# Nanobody substitutions at the interface with YgiN

The target is quinol monooxygenase YgiN from Paenibacillus: MIIIHAELVIDSAHREAFLEKARATVEATLREEGNLGYKLYEDADRPNTFLFVEKWASKEAIDLHGKSEYFTSFFAAASGWLQAPFKPEIFVVQAPAQ

The starting nanobody, numbered sequentially along its chain: QVQLQESGGGLVQAGGSLRLSCAASGRTDGLLAMGWFRQAPGTEREFVAAIIRSSGSAYYADSVKGRFTISIDKAKNTVYLQMNSLKPEDTAVYYCAAHLLNSTYDPWAYWGQGTQVTVSS

Predicted structure:
């Protein structure tokens, strides 16, 4: 299992445009067979600092997600809205014991 | 490995125009998007424009909207930046960048060497 924490610091003037595209991306991503979870959070103390928490079954699932039109268009748009460098964290983990 | 080669930079007077080109060569399978960034001395590299290879959808920084147009020739894997109504503030080294499938979470992983654009008043 692969976990991704993708933090995005968004310019306040583009908050609503960001959220519109981000919500569409979340909805589409949750339908992907290899996705195990995909959720957007906002930092309680830092408005417009967002975190995607993502869970993927495999690298192949991530590659398929990365080629989707909704992901590539979301990221191209968001590149112009970033207030800080995009530096996501990627964790390769074993599934929790049941 | 993908290689990016920029061209078209130079010196131009304010109000003038330039057209930048960037050709992608080598391993271009999985090329999803191309874009332009710029860096003036003593500043961070900043986003200028990007284009999605499959759809042709384009995205721009607010500072260049209405003045710059990005386009792509998919057959040549070449992106263009038409820069009109240039201002001294547009003076920078312009870098081409590429987003390939295998770098989903490092989307601008591949860079050209840059081309200087200088706008005189």
């Amino acid at each position: 299992m692969i976990i991704i924490h993708a933090e995005l610091v968004i310019d306040s003037a583009h908050r609503e445009a960001f959220l519109e595209k981000a919500r569409a991306t979340v909805e589409a991503t949750l339908r992907e067979e290899g996705n195990l979870g995909y959720k957007l959070y906002e930092d309680a103390d830092r408005p417009n600092t967002f975190l995607f928490v993502e869970k993927w079954a495999s690298k192949e699932a991530i590659d398929l997600h990365g080629k989707s039109e909704y992901f590539t268009s979301f990221f191209a748009a968001a590149s112009g809205w970033l207030q800080a460098p995009f530096k996501p964290e990627i964790f390769v983990v074993q599934a929790p014991a049941q | 490995q993908v290689q990016l080669q920029e061209s078209g930079g130079g010196l131009v007077q304010a109000g003038g125009s330039l057209r930048l080109s960037c050709a992608a060569s080598g391993r271009t399978d999985g090329l999803l998007a191309m874009g332009w960034f710029r860096q003036a001395p003593g500043t961070e590299r900043e986003f200028v424009a990007a284009i999605i290879r499959s759809s042709g959808s384009a995205y721009y920084a607010d500072s260049v909207k209405g003045r710059f147009t990005i386009s792509i020739d998919k057959a040549k894997n070449t992106v263009y930046l038409q820069m009109n109504s240039l201002k001294p503030e547009d003076t920078a080294v312009y870098y081409c960048a590429a987003h390939l499938l295998n770098s989903t979470y490092d989307p601008w992983a591949y860079w050209g060497q840059g081309t200087q654009v200088t706008v005189s008043s």

All structures, and every gain, loss or tie in binding described here, are computational estimates rather than measurements.

## S55T and L101R

What S55T and L101R did, basically, was reduce predicted binding. In CDR2, S55 had hydrogen-bonded to the target's E69, which threonine only grazed. In CDR3, L101 had rested against the target's D63 and K67. Arginine still reached K67, but placed a positive charge beside another. The binder's Y105 also lost its hydrogen bond to the target's E54. Charge repulsion and weaker hydrogen bonding could both have contributed.

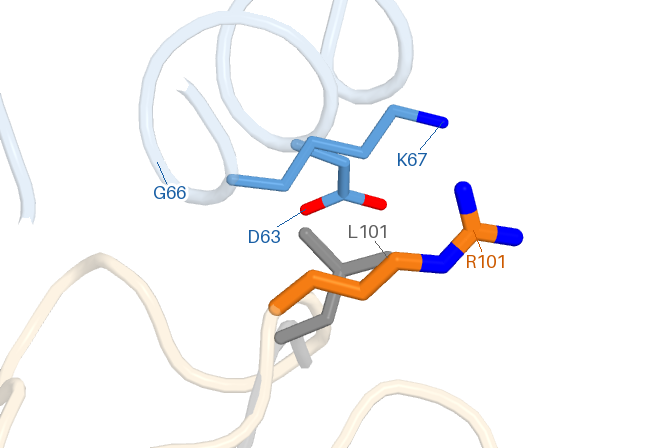
L101R near the target's D63, G66 and K67, with the old side chain gray, the new one orange and target residues blue. The close-ups each come from a single predicted structure, whose polar contacts are dashed; the discussion ignores those that don't recur across predictions.

## L32H and Y105I

Of the working design and the L32H/Y105I variant, the working design was the better predicted binder by far. L32, in CDR1, had touched the target's K67 and T72. Y105 had reached the target's I4, I62 and P88 while hydrogen-bonding to E54, a bond isoleucine's side chain cannot make. No reliable pose emerged, and neither substitution could be singled out.

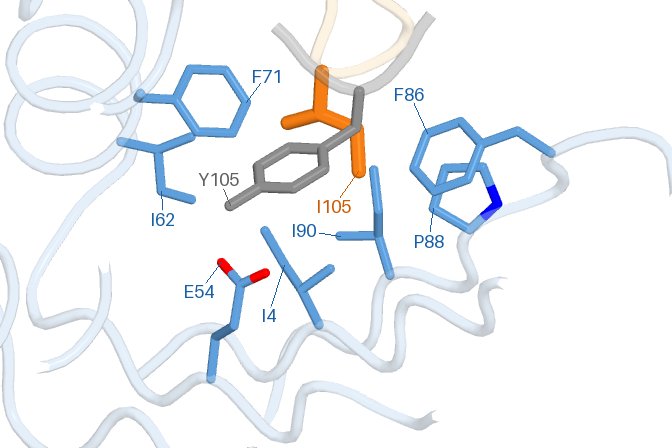
Y105I with the target's I4, E54, I62 and P88.

## S55G and Y59R

For S55G with Y59R, the predicted call was much weaker binding. Glycine removed the hydroxyl that bonded to the target's E69. Arginine put a flexible, charged chain where CDR2's Y59 had covered the target's helical S73, A76 and A77. Either change might have mattered, but the complex was too uncertain to show new contacts.

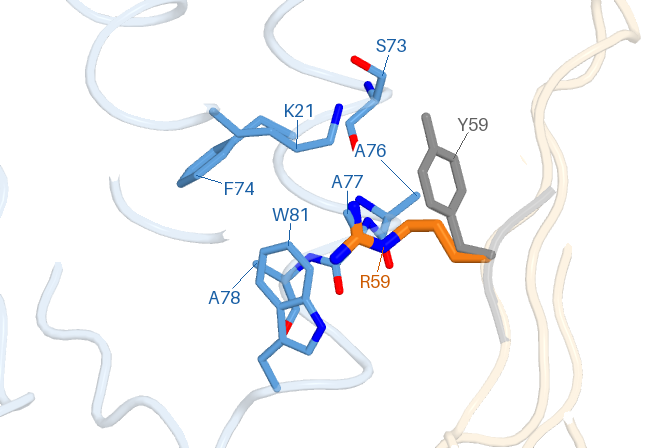
Y59R, laid onto the earlier pose, near the target's S73, A76 and A77.

## Y59N

Y59N was evaluated alone, and its computed effect was strongly unfavorable. Asparagine kept contact with the target's A77 but lost S73 and A76. Small side chains like these leave a shallow surface on a helix, which a broad ring probably covered better than a short amide could.

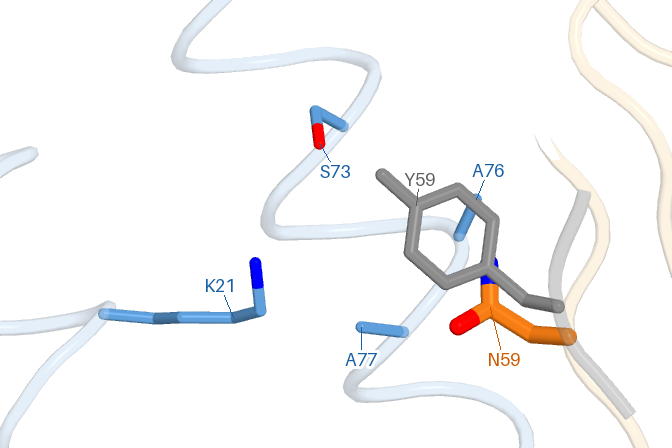
Y59N beside the target's S73, A76 and A77.

## I52S

I52S sharply reduced predicted binding. The CDR2 isoleucine had sat against the target's T72 and S73, and with serine no dependable pose was found. Although those target residues carry hydroxyls, they also offer carbon surface, and serine may have been too small and polar to cover it.

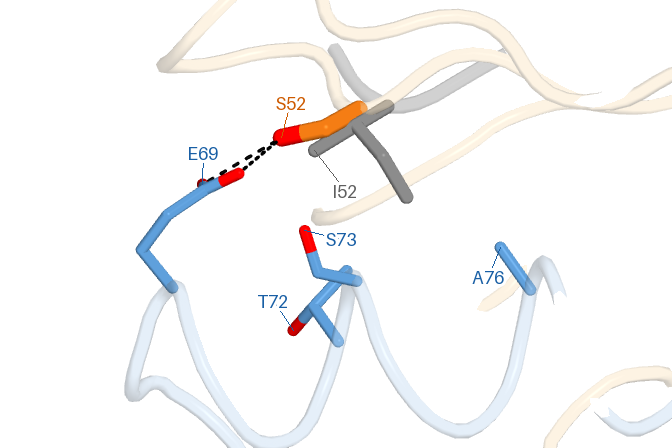
I52S next to the target's T72 and S73.

## T104S and W108K

Between the working design and the T104S/W108K variant, the prediction heavily favored the working design. In CDR3, T104 had touched the target's G66 and F71, and W108 had hydrogen-bonded to S79. The substitutions removed a methyl group and traded a rigid ring for a charged chain. Without a trustworthy pose, their effects could not be separated.

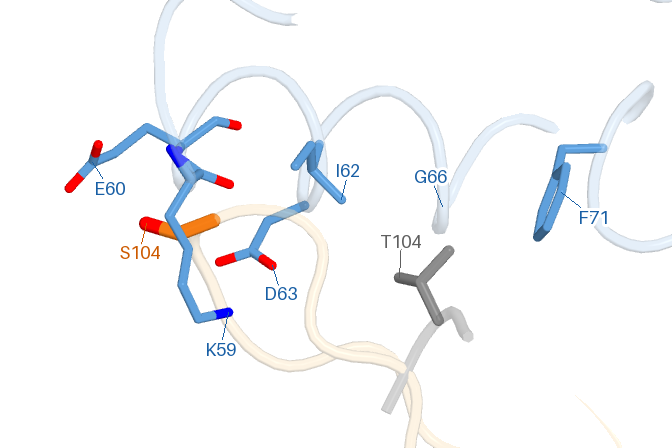
T104S, overlaid on the earlier pose, near the target's G66 and F71.

## L32Y

The predicted call on L32Y was a large loss of binding. Leucine had fitted against the target's K67 and T72, whereas the tyrosine variant could not be placed with confidence. A bulky, rigid ring may have been hard to accommodate there, although no clash was demonstrated.

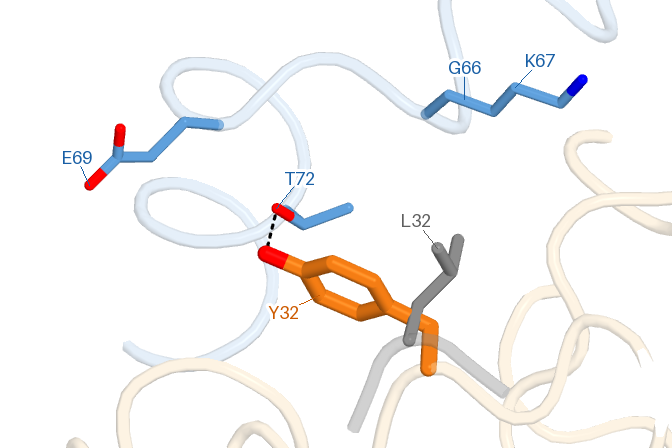
L32Y by the target's K67 and T72.

## I52N

I52N was assessed as strongly unfavorable for modelled binding, again without a credible pose. Asparagine is closer to isoleucine in size than serine is, yet it too fared badly. This suggested that the binder needed nonpolar character, and perhaps a branched shape, opposite the target's T72 and S73.

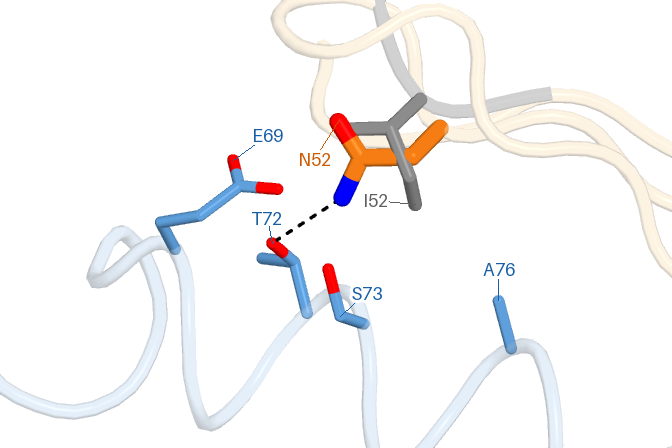
I52N facing the target's T72 and S73.

## P107F

What P107F did was boost predicted binding. The CDR3 proline had touched the target's F75 and F86. Phenylalanine kept F75, gave up F86 and reached F71 and T72, plausibly making better use of this aromatic helical patch. The binder's H99 also gained a hydrogen bond to the backbone of the target's G66. The gain came even though Y105 lost its bond to the target's E54. This variant became the working design.

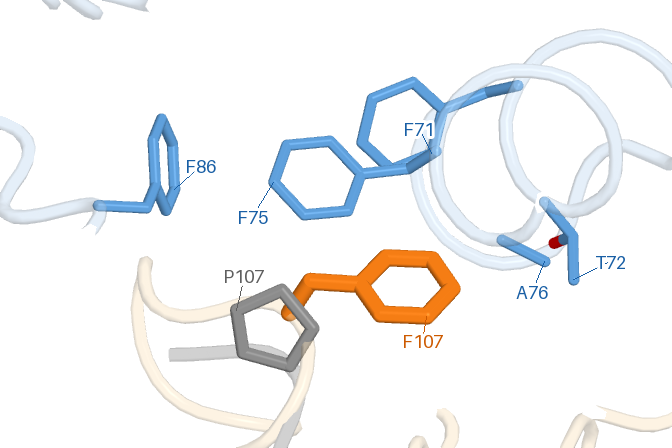
P107F among the target's F71, T72, F75 and F86.

## N102S

Of the working design and the N102S variant, neither was clearly the better predicted binder. Neither asparagine nor serine at this CDR3 position held a steady contact with the target. The bond from the binder's H99 to the target's G66 disappeared at no evident cost, suggesting that it contributed little. N102 was kept.

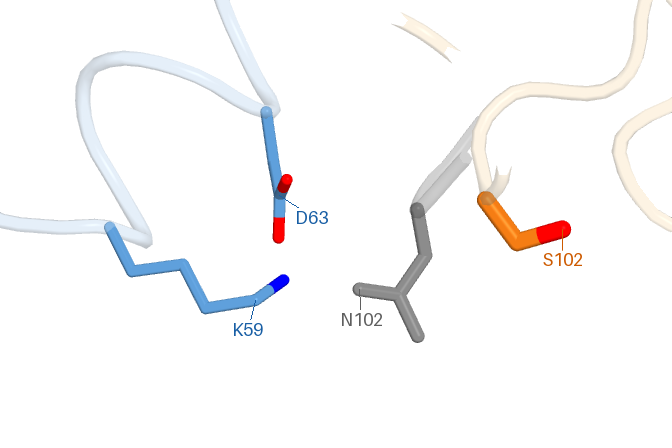
N102S with the target's K59 and D63.

## N102I and W108K

For N102I with W108K, the prediction was reduced binding. Position 102 still had no stable partner, and lysine lost tryptophan's hydrogen bond to the target's S79. The pose shifted: the binder's F47 left the target's S79 and G80, F37 met A77 and G80, and the binder's S54 lost its bond to E69. The binder's E44 also approached the target's like-charged D11. W108 may have helped hold the orientation, though it was never changed alone.

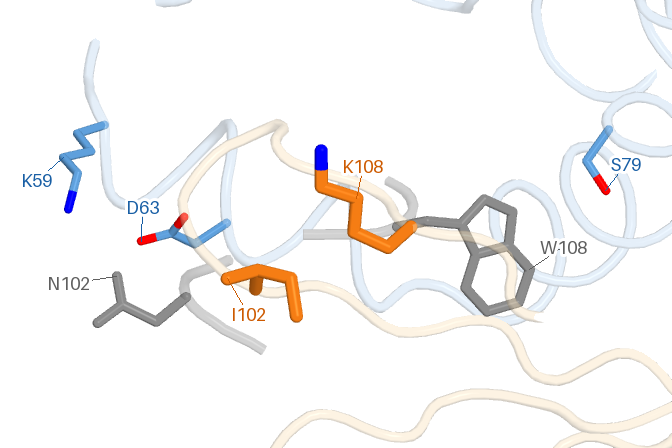
W108K and N102I with the target's K59, D63 and S79.

## I52R and Y59Q

The computed effect of I52R with Y59Q was highly unfavorable, and the pose was unresolved. I52 had contacted the target's T72, while Y59 had covered A76 and A77. Both became flexible, polar side chains, so the result agreed with the earlier signs that this helix face preferred nonpolar cover.

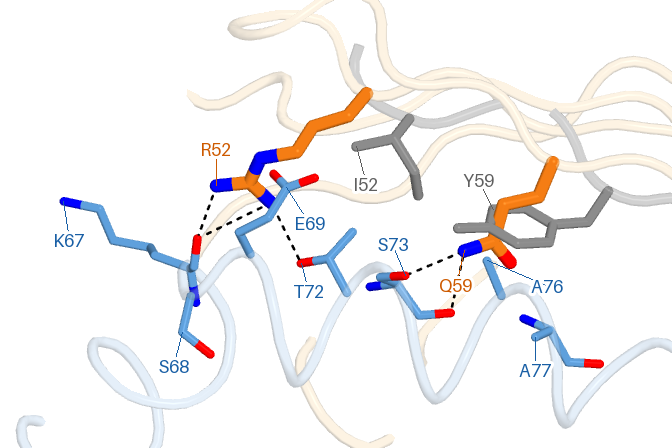
I52R and Y59Q along the target's T72, S73, A76 and A77.

## I52V and L101F

Together, I52V and L101F improved predicted binding. Valine, still branched and nonpolar, touched the target's S73 as well as T72. Phenylalanine lay against the target's K67 as leucine had, and a lysine's hydrocarbon stem can suit a ring. The binder's T104 gained contact with the target's G66 and F71, and Y105 recovered its bond to the target's E54, while H99 lost its bond. Neither substitution could take sole credit, and both were carried forward.

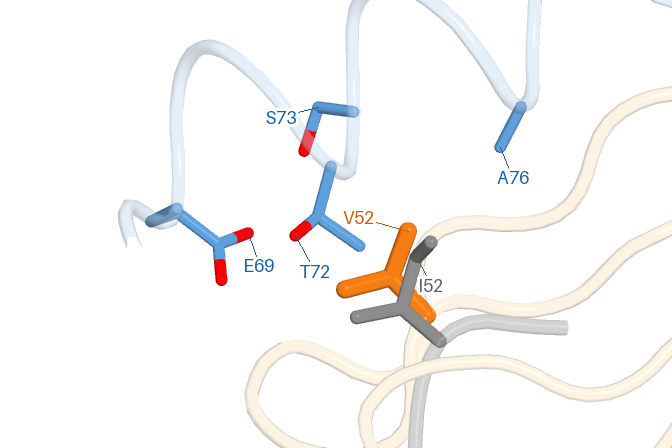
I52V beside the target's T72 and S73.

## Y59H and Y105T

Set against the Y59H/Y105T variant, the working design was the better predicted binder. Histidine preserved contact with the target's A76 and A77 and added a hydrogen bond to S73. Threonine, however, gave up Y105's contacts with the target's I4, E54, I62 and P88, only brushing F86 and P88. The neighboring T104 also left the target's G66 and F71. Those CDR3 losses may have outweighed the new bond.

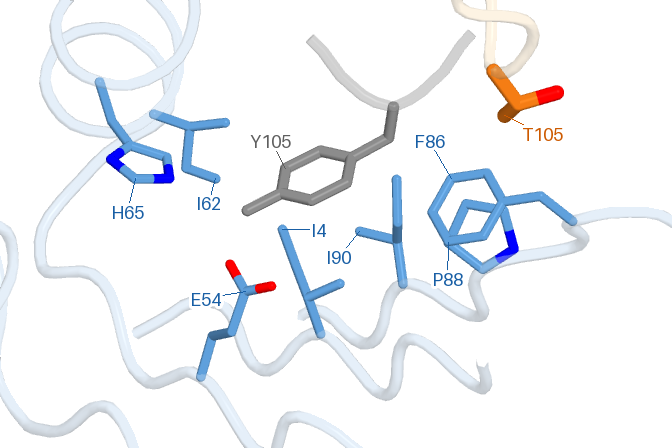
Y105T with the target's I4, E54, I62, F86 and P88.

## F107L

The predicted call on F107L was weaker binding. Phenylalanine had by now spanned the target's F71, T72, F75 and A76. Leucine touched F75 and F86, as proline had, and extra contacts from the binder's Y105 and W108 did not compensate. Being nonpolar was apparently not enough here, and the ring's reach along the helix seemed to matter.

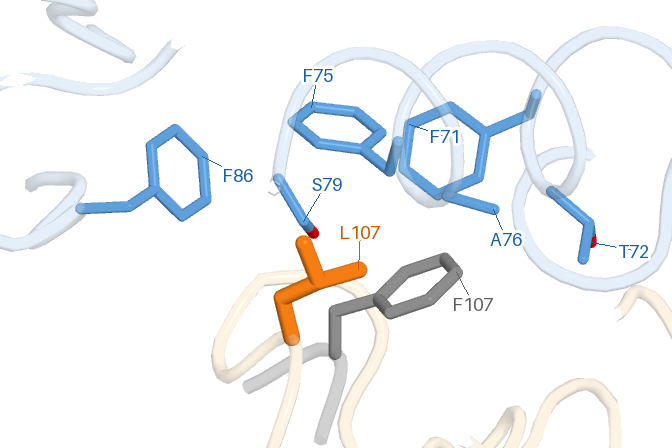
F107L amid the target's F71, T72, F75, A76 and F86.

## Y59L and Y105L

Y59L with Y105L was evaluated as strongly unfavorable for predicted binding. L59 retained the target's A77 but lost A76, much as asparagine had. L105 touched the target's strand residue I90 in place of tyrosine's former partners, and T104 again left the target's G66 and F71. The pair fitted a preference for a ring at 59, without isolating it.

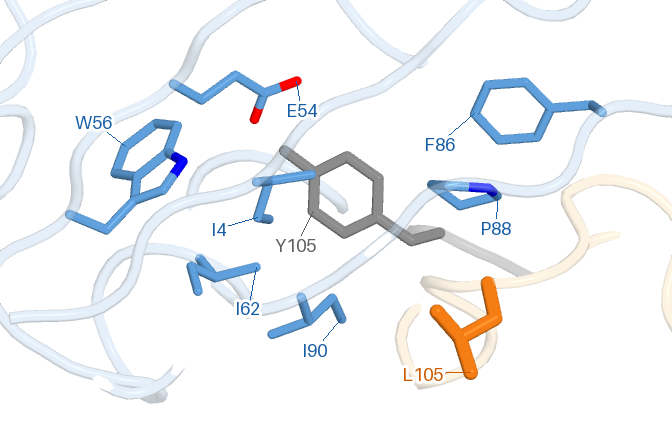
Y105L near the target's I4, E54, I62 and I90.

## L32M and S54N

L32M and S54N raised predicted binding. By this stage L32 only skimmed the target's G66, K67 and T72, and methionine settled against K67, perhaps helped by its flexibility. In CDR2, N54 gave up serine's hydrogen bond and merely grazed the target's E69. The binder's F101 gained contact with the target's D63 and G66, while T104 lost G66. Closer packing around K67 may have outweighed the lost bond, but neither substitution was tested alone. Both entered the working design.

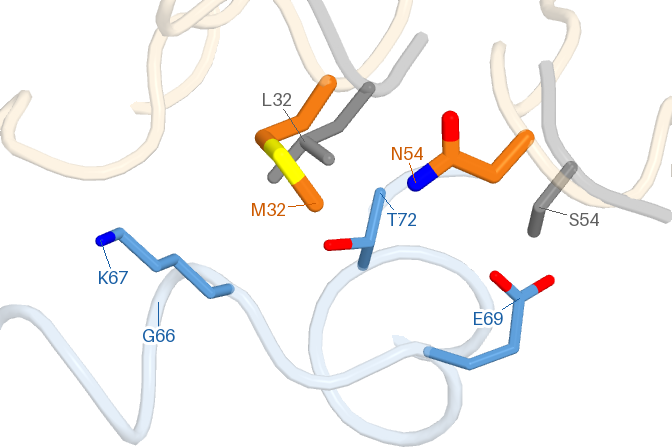
L32M and S54N with the target's G66, K67, E69 and T72.

## T104V

Neither the working design nor the T104V variant had a clear edge in predicted binding. T104 now lay against the target's I90, whereas the similarly shaped valine touched I62 and F71. One nonpolar contact area seemed to stand in for another, with the hydroxyl mattering little. Threonine stayed.

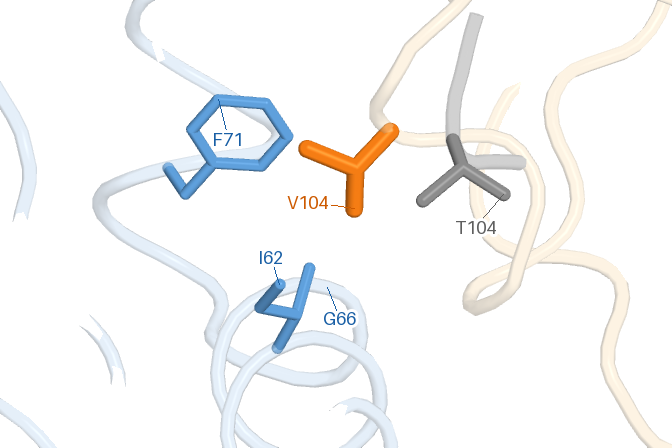
T104V near the target's I62, G66 and F71, with the old binder laid onto the new pose.

## T104L and Y105V

For T104L with Y105V, the predicted call was essentially no change. Leucine kept the target's I90 and added I62, while valine only skirted F86, P88 and I90. In the working design, Y105 had already exchanged its earlier partners for the target's I90, so there may have been less to lose, or leucine may have compensated. The pair was not adopted.

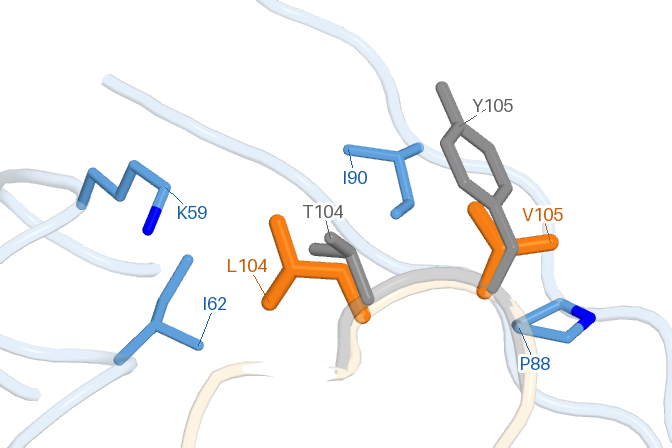
T104L and Y105V by the target's I62, P88 and I90.

## The final design

The best design overall carried L32M, I52V, S54N, L101F and P107F. It had a confidently modelled interface and was predicted to bind far better than the start.

Its sequence: QVQLQESGGGLVQAGGSLRLSCAASGRTDGLMAMGWFRQAPGTEREFVAAIVRNSGSAYYADSVKGRFTISIDKAKNTVYLQMNSLKPEDTAVYYCAAHLFNSTYDFWAYWGQGTQVTVSS

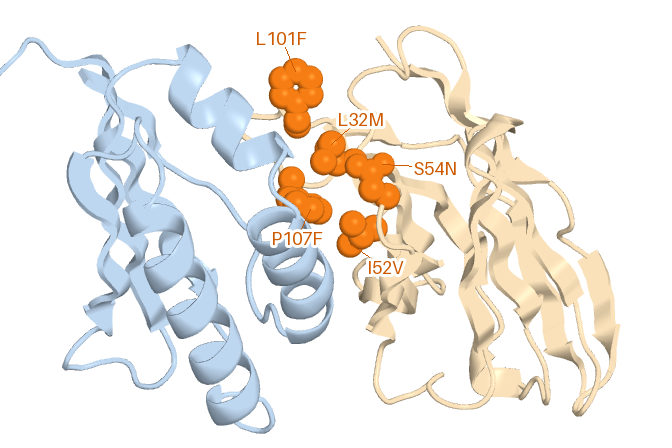
The final complex, with the target pale blue, the binder pale orange and side chains that differ from the start as orange spheres.

## What this target wants from a binder

The predictions favored nonpolar and aromatic cover over the target's helical surface from D63 to G80. The clearest preferences were phenylalanine at binder position 107, against F71 and F75, and tyrosine at 59, across S73, A76 and A77. Position 52 favored a branched nonpolar residue over T72 and S73. Around the target's K67, M32 and F101 were favored, though each arrived with another substitution.

The final model also retained the binder's framework F47 against S79 and G80, with hydrogen bonds from the binder's S55 to E69, D62 to H14 and W108 to S79. Binder positions 104 and 105, beside the target's I90, tolerated some nonpolar replacements in the late design, although earlier pairs that removed Y105 all fared worse. Position 102 made no steady contact.

The predictions argued against serine or asparagine at 52, asparagine at 59, tyrosine at 32 and leucine in place of F107. With less certainty, because they came in pairs, they also disfavored a positive charge at 101 beside the target's K67 and lysine in place of W108.